# Shaping a nanobody against a LytTR domain

The target is an HTH LytTR-type domain-containing protein from Eubacteriales, or possibly one domain of it. The binding site is made mostly of strands and loops, with a mix of charged, aromatic and greasy side chains. The binder is a 115-residue nanobody.

Target sequence: MFYFYSEGKKLRLPIKQIIYAEILNHDLYITTNGWGTVHSRMTLAAFLEKMPDNFIRIHHSYVINTDFLMGVGYRECTVAGNVVLPVARGMQKTIEKYFV

Starting design: EVQLVESGGGLVQAGESLRLSCAASGSTSRILLMGWYRQPPGKQREGVAAIDRDGEIDYAESVKGRFAISKANAKNTVYLQMNSLRPEDTAVYYCKVIAHFILYWGQGTQVTVSS

Here is the predicted structure of the unmutated complex.
Amino acid sequence: MFYFYSEGKKLRLPIKQIIYAEILNHDLYITTNGWGTVHSRMTLAAFLEKMPDNFIRIHHSYVINTDFLMGVGYRECTVAGNVVLPVARGMQKTIEKYFV
Amino acid sequence: EVQLVESGGGLVQAGESLRLSCAASGSTSRILLMGWYRQPPGKQREGVAAIDRDGEIDYAESVKGRFAISKANAKNTVYLQMNSLRPEDTAVYYCKVIAHFILYWGQGTQVTVSS
């Protein structure tokens, strides 16, 4: 379980259900498989530190759970729900290795 | 819903330049990435250049130093300046945009470089 604060409440999510996280204007948005999208005021780096090794930072604004990785293209990837995310230049070769 | 309009292709001689443009219209408030692919005759589509919303740029090795990608955010338009063109650059060039977590493609514009 991942524990976090949202709108003054302490909440928790099953880590296995987390698909990806986005940082936008200092708010972290976590999208899950079946538990909706939640948000918390924390950094993407602090979030990633609490995640197991199957989570990778693909972009300065995005972390994905590689268990939900569906496809990889040039500077892009697709995760569950047909969500297309940008991939940073330095992460292109790394993410391609997960999709062998 | 995003619509992409490419322009600027054509026939040029080796060593000449072309500038491609791609204008995005519709639901353009959340564009995450803009870029260019190309499909040479008889080959698979390949990545050429990309620029993300933070200005991070990438190029294919074959075009580094000759091509330059840029964008005009106020116009939701991405450009590809293609200098020192070679016959090997002959391809249909496609605009690619990620908006609202959806991938959009332009219809393509032909670039032909003759020796």
């Amino acid at each position: 379980m991942f524990y976090f604060y949202s709108e003054g409440k302490k909440l928790r999510l099953p880590i296995k259900q987390i698909i990806y996280a986005e940082i936008l204007n200092h708010d972290l948005y976590i999208t899950t498989n079946g538990w909706g999208t939640v948000h918390s005021r924390m950094t993407l780096a602090a979030f990633l530190e609490k995640m197991p090794d199957n989570f990778i930072r693909i972009h300065h604004s995005y972390v994905i759970n590689t268990d939900f990785l569906m496809g990889v293209g040039y500077r892009e990837c697709t995760v569950a729900g047909n969500v297309v995310l940008p991939v940073a230049r330095g992460m292109q070769k790394t993410i391609e290795k997960y999709f062998v | 819903e995003v619509q992409l309009v490419e322009s600027g292709g054509g026939l040029v001689q080796a060593g000449e330049s072309l500038r491609l443009s791609c204008a995005a219209s519709g639901s353009t408030s959340r564009i995450l990435l803009m870029g260019w692919y190309r499909q040479p005759p008889g080959k698979q589509r390949e990545g050429v250049a990309a620029i993300d919303r933070d200005g991070e740029i990438d190029y294919a090795e074959s075009v580094k130093g000759r091509f330059a990608i840029s964008k005009a955010n106020a116009k939701n338009t991405v450009y590809l300046q293609m200098n020192s063109l070679r016959p090997e650059d002959t391809a249909v060039y496609y605009c690619k945009v990620i908006a609202h977590f959806i991938l959009y493609w332009g219809q393509g514009t032909q670039v032909t470089v003759s020796s």

Every structure and outcome here comes from a model's prediction, with nothing measured in the lab. Residues are numbered sequentially along each chain, without an antibody numbering scheme. Mutated residues belong to the binder, and those they touch belong to the target. Each design is compared with the working design, the best one so far.

## 1. Two arginines

Problem: Arg30 in CDR1 forms a salt bridge with Glu22, while Arg53 in CDR2 grazes Glu22, Ser61 and Tyr62. What happens with alanine in place of Arg30 and lysine in place of Arg53?

Solution: The design is predicted to bind more weakly. Ala30 holds no contact, and Lys53 only brushes Ser61. The missing salt bridge is a plausible cause, though neither mutation is tested alone.

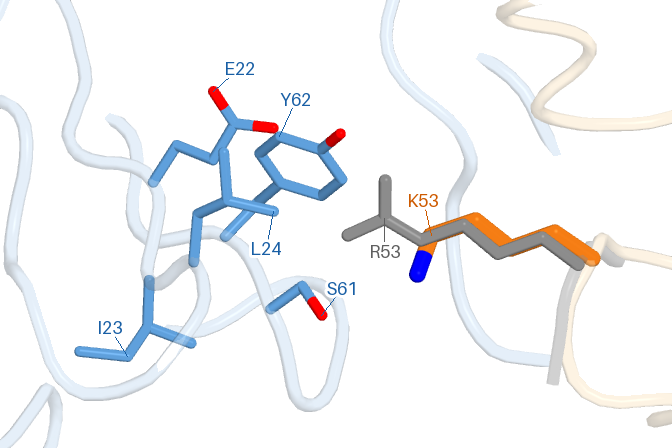
Lysine in place of Arg53 near Glu22, Ser61 and Tyr62, with the old side chain gray, the new one orange and target residues blue. Dashes in these pictures mark polar contacts in a single prediction; only those that persist from model to model count as bonds in the text.

## 2. A ring at 53

Problem: Arg53 makes only glancing contacts. How does phenylalanine in its place fare?

Solution: It brings a predicted gain and becomes the working design. Phe53 packs against His59 and Tyr62, whose rings probably suit an aromatic partner. Elsewhere, the binder's Arg30 gains a hydrogen bond to Tyr62, Glu56 one to the Arg89 backbone, and Lys96 a salt bridge with Glu76.

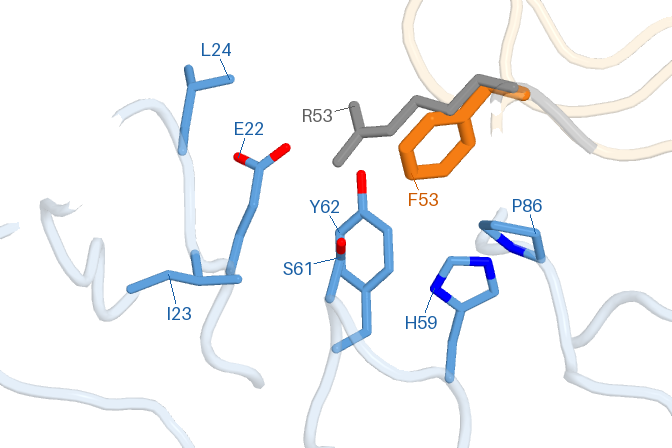
Phenylalanine in place of Arg53, with the target's His59, Ser61 and Tyr62.

## 3. Position 33

Problem: Leu33 in CDR1 rests against Arg75. What does tyrosine in its place do?

Solution: The calculation disfavors it. Tyr33 keeps the packing and hydrogen-bonds to the Tyr74 backbone, but the binder's Lys96 loses its own bond to that backbone, and Arg30 loses its bond to Tyr62. The larger ring may crowd its neighbors.

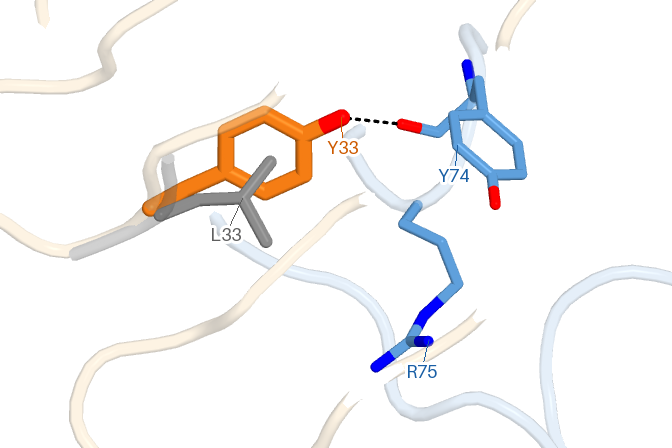
Tyrosine in place of Leu33, beside the target's Tyr74 and Arg75.

## 4. Positions 54 and 101

Problem: Asp54 in CDR2 touches and hydrogen-bonds to His60. Phe101 in CDR3 contacts Tyr62, Val83 and Leu85 and pairs backbones with Val84. What about asparagine in place of Asp54 and tryptophan in place of Phe101?

Solution: The predicted loss is large. Asn54 keeps its contacts, Trp101 keeps all but Tyr62, and the binder's Glu56 lets go of Arg89. These modest shifts hardly explain the drop, which could reflect lost charge or added bulk.

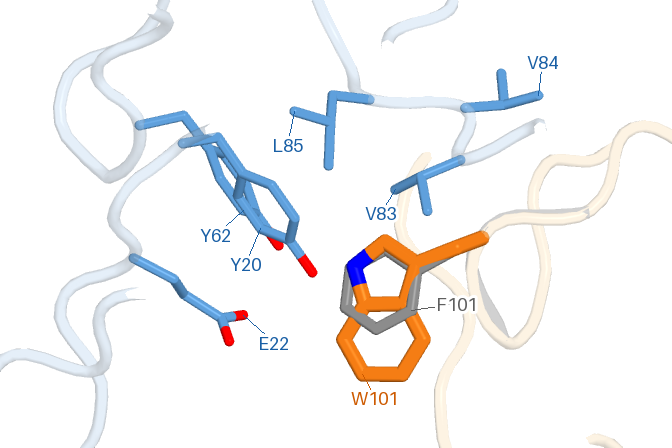
Tryptophan in place of Phe101, among the target's Tyr62, Val83, Val84 and Leu85.

## 5. A longer acid at 52

Problem: Asp52 in CDR2 hydrogen-bonds to His59 and forms a salt bridge with Arg75. How does glutamate in its place compare?

Solution: It comes out behind in the prediction. Both links survive and the binder's Leu103 reaches Glu76, but Phe53 leaves His59 and Tyr62, and Ile98 leaves Glu76. The extra carbon probably nudges CDR2 out of register.

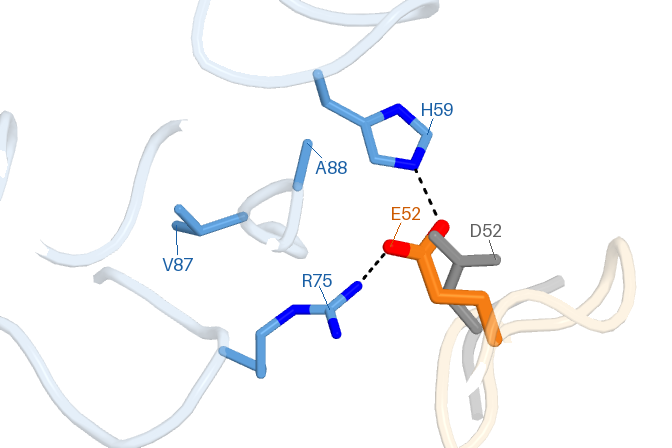
Glutamate in place of Asp52, with the target's His59 and Arg75.

## 6. Trading ring positions

Problem: Leu33 leans on Arg75, and Phe101 on Tyr62, Val83 and Leu85. What follows from phenylalanine in place of Leu33 and valine in place of Phe101?

Solution: Predicted binding is far weaker, and the model cannot place the binder with confidence. A ring may again crowd position 33, or valine may be too short for its greasy patch.

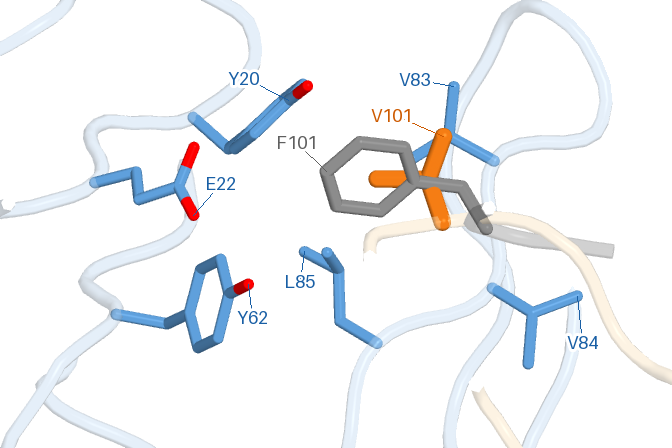
Valine in place of Phe101, with the target's Tyr62, Val83 and Leu85.

## 7. A hydroxyl at 53

Problem: Phe53 lies against His59 and Tyr62. Does tyrosine in its place change anything?

Solution: The prediction is essentially level, so Phe53 stays. Tyr53 still packs against His59 and hydrogen-bonds to it and Ser61, but loses Tyr62. The trade seems to balance.

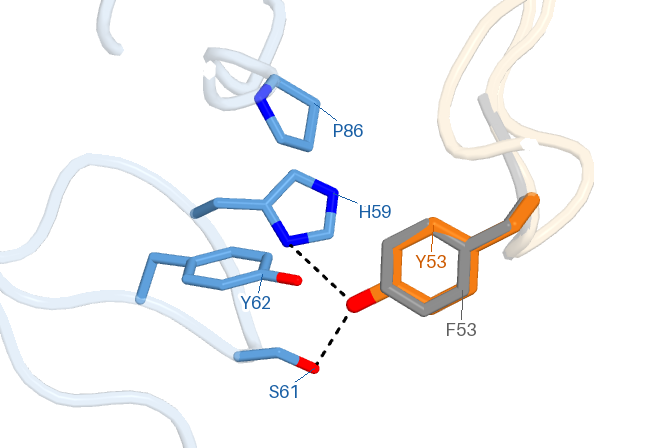
Tyrosine in place of Phe53, near the target's His59, Ser61 and Tyr62.

## 8. Two charged residues

Problem: Arg30 links to Glu22 and Tyr62, while Glu56 in CDR2 links to Arg75 and the Arg89 backbone. What of lysine in place of Arg30 and tryptophan in place of Glu56?

Solution: The pair is strongly disfavored by the calculation. Lys30 finds no lasting partner, and Trp56 settles against His60. The binder's Ala60 gains a backbone bond to Tyr74, but Ile57 loses one to Arg89, and Lys64 comes near that like-charged arginine. Losing two salt bridges probably outweighs the new contacts.

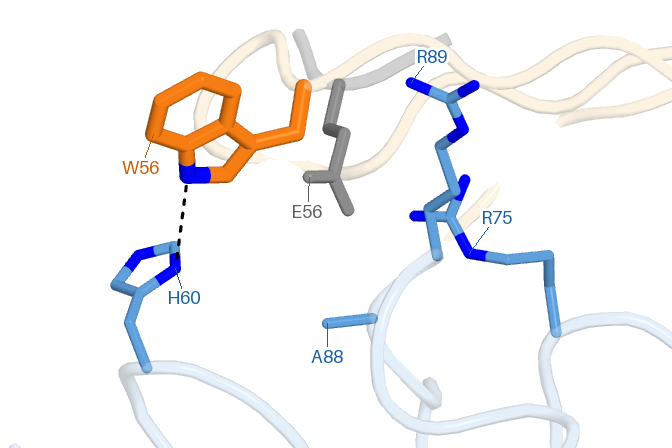
Tryptophan in place of Glu56, with the target's His60, Arg75 and Arg89.

## 9. Two leucines

Problem: Phe53 touches His59 and Tyr62, while Ile102 in CDR3 has no stable contact. How does leucine in place of each perform?

Solution: The result is a predicted loss. Leu53 retains only His59, and Leu102 skims Asn82 and Val84. Leucine may cover less than a ring at 53, though the two effects cannot be separated.

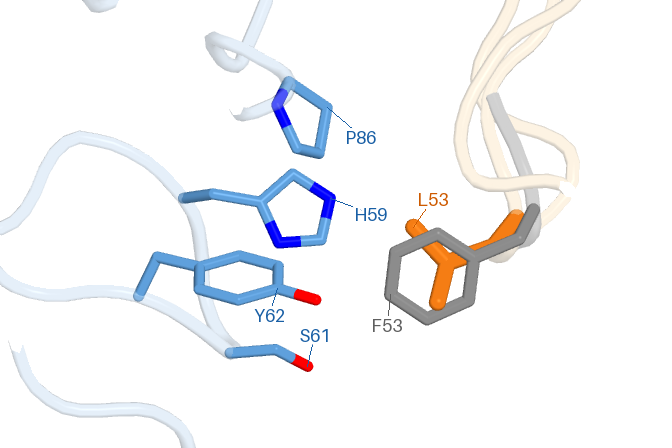
Leucine in place of Phe53, beside the target's His59 and Tyr62.

## 10. Positions 30, 53 and 58

Problem: Asp58 in CDR2 hydrogen-bonds to Tyr74 through backbone and side chain and packs against Tyr74, Arg75 and Arg89. Arg30 holds Glu22 and Tyr62, and Phe53 touches His59 and Tyr62. What happens with asparagine in place of both Arg30 and Asp58, plus glycine in place of Phe53?

Solution: This design falls far behind in the prediction, with no reliable pose. Two charges and a ring vanish together, so none can be singled out.

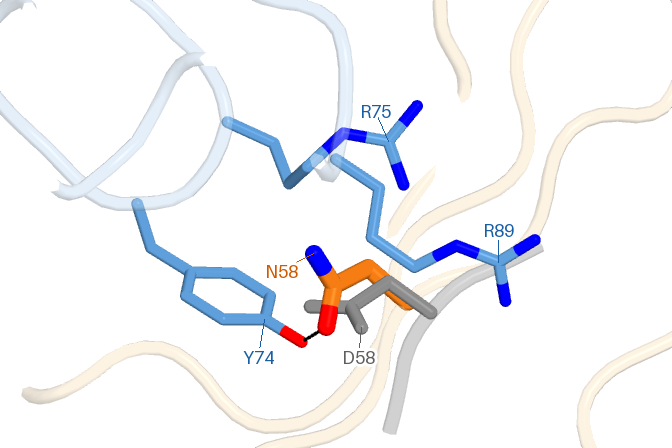
Asparagine in place of Asp58, with the target's Tyr74, Arg75 and Arg89.

## 11. Positions 33 and 98

Problem: Leu33 contacts Arg75, and Ile98 in CDR3 contacts Glu76 and Val84. What about glutamine in place of Leu33 and valine in place of Ile98?

Solution: Predicted binding is about the same, and neither mutation is kept. Gln33 packs against Arg75 and bonds to its backbone, Val98 keeps only Val84, and the binder's framework Tyr37 gains a hydrogen bond to Glu76. Position 33 may accept a slim side chain more readily than a ring.

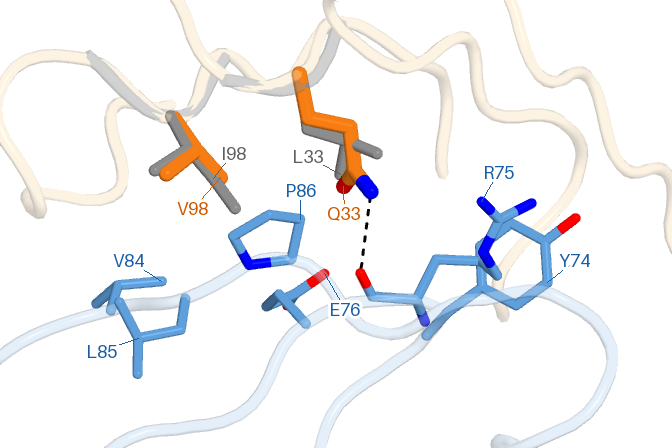
Glutamine in place of Leu33 and valine in place of Ile98, near the target's Arg75, Glu76 and Val84.

## 12. Returning to 54 and 101

Problem: Asp54 holds His60, and Phe101 sits among Tyr62, Val83 and Leu85. How do glutamate in place of Asp54 and methionine in place of Phe101 fare?

Solution: The design is predicted to bind more tightly, and both mutations carry forward. Glu54 packs against His59 and His60 and hydrogen-bonds to His60 and Ser61. Met101 trades Tyr62 for Tyr20, keeping Val83, Leu85 and the Val84 backbone pairing. The acid's longer reach, methionine's flexibility or both could be responsible.

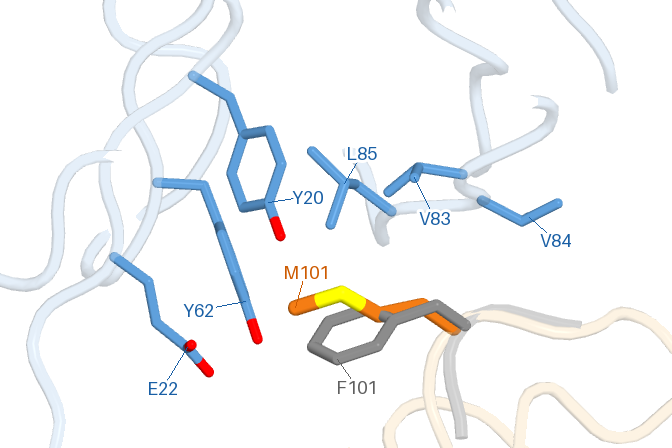
Methionine in place of Phe101, with the target's Tyr20, Val83, Val84 and Leu85.

## 13. Positions 50, 58 and 103

Problem: Ala50 in CDR2 touches Arg75, Asp58 meets Tyr74, Arg75 and Arg89, and Leu103 in CDR3 touches Val84. What results from phenylalanine in place of Ala50, arginine in place of Asp58 and tyrosine in place of Leu103?

Solution: A large predicted loss follows, and the pose is uncertain. Arg58 would face two target arginines, which suggests repulsion, but either new ring could also clash.

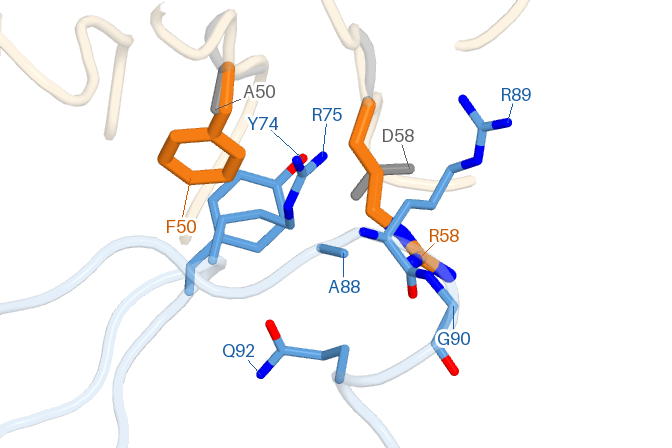
Arginine in place of Asp58 and phenylalanine in place of Ala50, laid onto the earlier design's pose near Tyr74, Arg75 and Arg89.

## 14. A charge at 102

Problem: Ile102 makes no lasting contact with the target. What does arginine in its place do?

Solution: The calculation sees little difference, and the working design stands. Arg102 hydrogen-bonds to the Asn82 backbone, a contact that may be too exposed to add much.

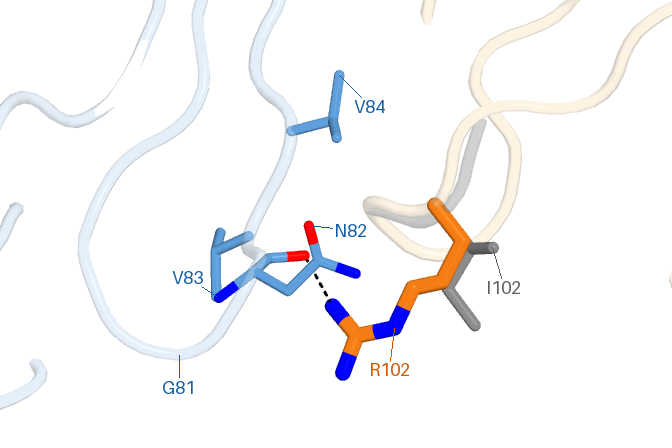
Arginine in place of Ile102, beside the target's Gly81, Asn82 and Val84.

## 15. Positions 58 and 96

Problem: Asp58 bonds to Tyr74 beside Arg75 and Arg89. Lys96 in CDR3 bonds to the Tyr74 backbone and pairs with Glu76. What about asparagine in place of Asp58 and leucine in place of Lys96?

Solution: The binder is predicted to bind much more weakly, and no trustworthy pose emerges. Each mutation removes a charge that complements the target, so both may contribute.

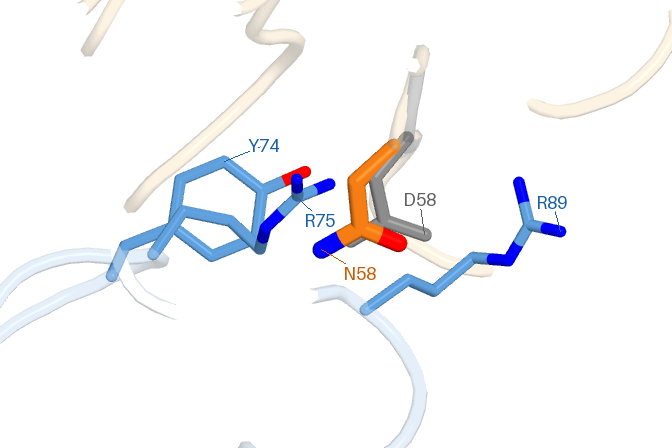
Asparagine in place of Asp58, laid onto the earlier design's pose by Tyr74, Arg75 and Arg89.

## 16. Three CDR3 residues

Problem: Ala99, His100 and Ile102 all lack steady target contacts. What happens with valine in place of Ala99, asparagine in place of His100 and arginine in place of Ile102?

Solution: The trio comes out ahead in the prediction and joins the working design. Val99 and Asn100 still make no steady contact, and Arg102 only grazes Gly81, Asn82 and Val84, so contacts do not explain the gain. Since Arg102 alone was neutral, the other two may help by shaping the loop.

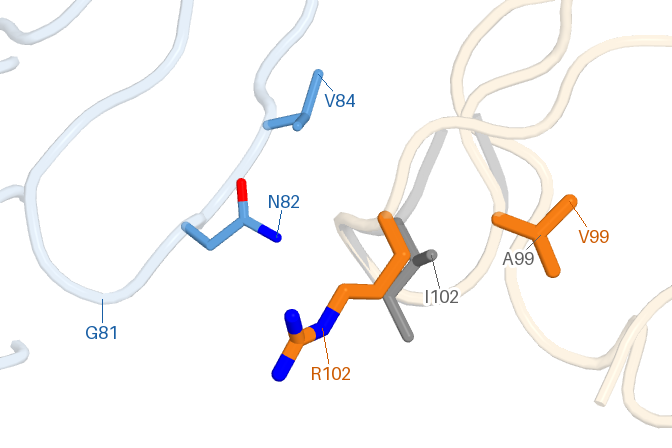
Arginine in place of Ile102 and valine in place of Ala99, with the target's Gly81, Asn82 and Val84.

## 17. The CDR2 aspartates

Problem: Asp52 links His59 and Arg75, while Asp58 meets Tyr74, Arg75 and Arg89. How do serine in place of Asp52 and glutamate in place of Asp58 compare?

Solution: The calculation heavily disfavors them. Glu58 forms salt bridges with both arginines but loses the side-chain bond to Tyr74. Ser52 holds nothing, the binder's Phe53 loses His59 and Tyr62, and Glu54 loses His59. As in design 5, changing Asp52 may unseat its neighbors.

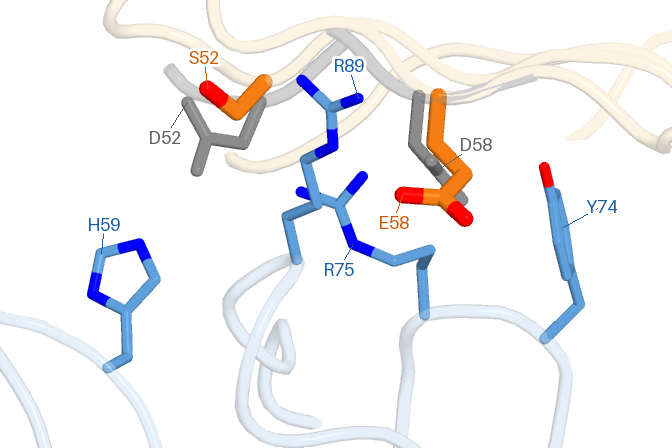
Glutamate in place of Asp58 and serine in place of Asp52, with the target's His59, Tyr74, Arg75 and Arg89.

## 18. The same pair, uncharged

Problem: Asp52 and Asp58 both touch Arg75, and they bond to His59 and Tyr74 respectively. What of asparagine in place of Asp52 and serine in place of Asp58?

Solution: Predicted binding drops sharply, and the model settles on no dependable pose. Neutral side chains probably cannot stand in for two acids facing this positive patch.

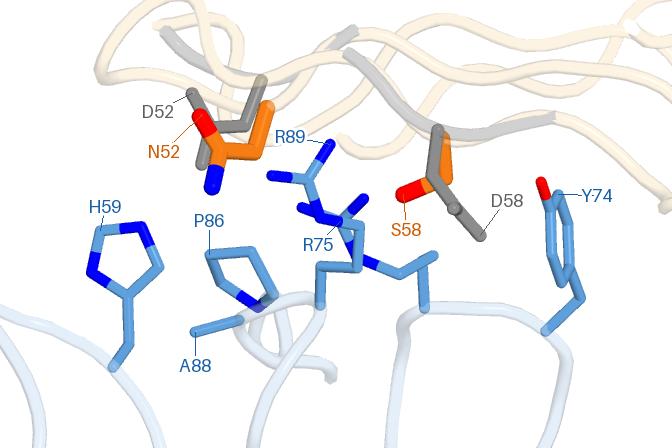
Serine in place of Asp58 and asparagine in place of Asp52, laid onto the earlier design's pose near His59, Tyr74, Arg75 and Arg89.

## 19. A ring at 58

Problem: Asp58 hydrogen-bonds to Tyr74 and lies against both Arg75 and Arg89. What does tyrosine in its place do?

Solution: This single mutation brings a large predicted loss. Tyr58 touches both arginines but loses Tyr74. The binder's Leu33, Ala50 and Asp52 all lose Arg75, and Lys64 approaches the like-charged Arg89. A bulky, neutral ring appears to disrupt the whole cluster.

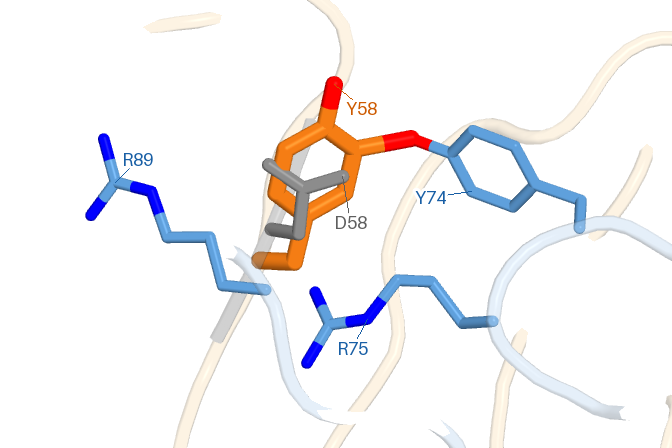
Tyrosine in place of Asp58, with the target's Tyr74, Arg75 and Arg89.

## What this target wants

Design 16 is the best overall. It carries Phe53, Glu54, Val99, Asn100, Met101 and Arg102, has a confidently modelled interface, and is predicted to bind far more tightly than the start.

Final design: EVQLVESGGGLVQAGESLRLSCAASGSTSRILLMGWYRQPPGKQREGVAAIDFEGEIDYAESVKGRFAISKANAKNTVYLQMNSLRPEDTAVYYCKVIVNMRLYWGQGTQVTVSS

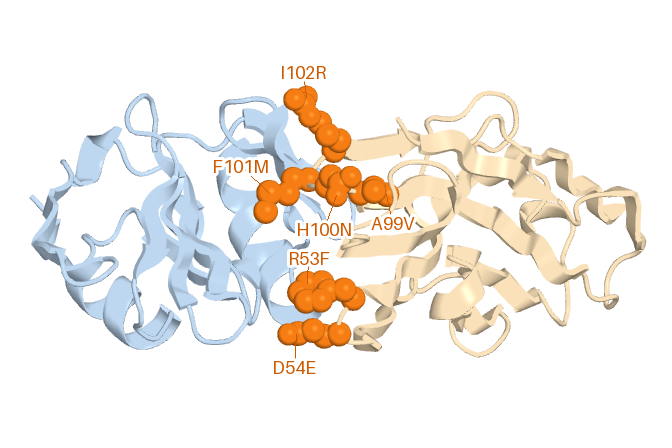
The final complex, with the target pale blue, the binder pale orange and the side chains that differ from the start as orange spheres.

The predictions favor an acidic CDR2 facing the target's Arg75 and Arg89, with aspartates at 52 and 58 and glutamate at 56. The binder's Arg30 and Lys96 complement the target's Glu22 and Glu76, though their value is inferred from combined mutations.

Against the target's His59, the calculation prefers phenylalanine or tyrosine at binder position 53. Glutamate at 54, reaching His60 and Ser61, is favored together with methionine at 101, which covers Val83 and Leu85 while pairing backbones with Val84. Binder positions 99, 100 and 102 leave room to explore.

The predictions argue against rings at binder positions 33 and 58, a longer acid at 52, and combinations that remove salt bridges or put tryptophan or valine at 101. Around the target's Tyr74 and Arg75, they favor preserving the existing network over adding a contact that disturbs it.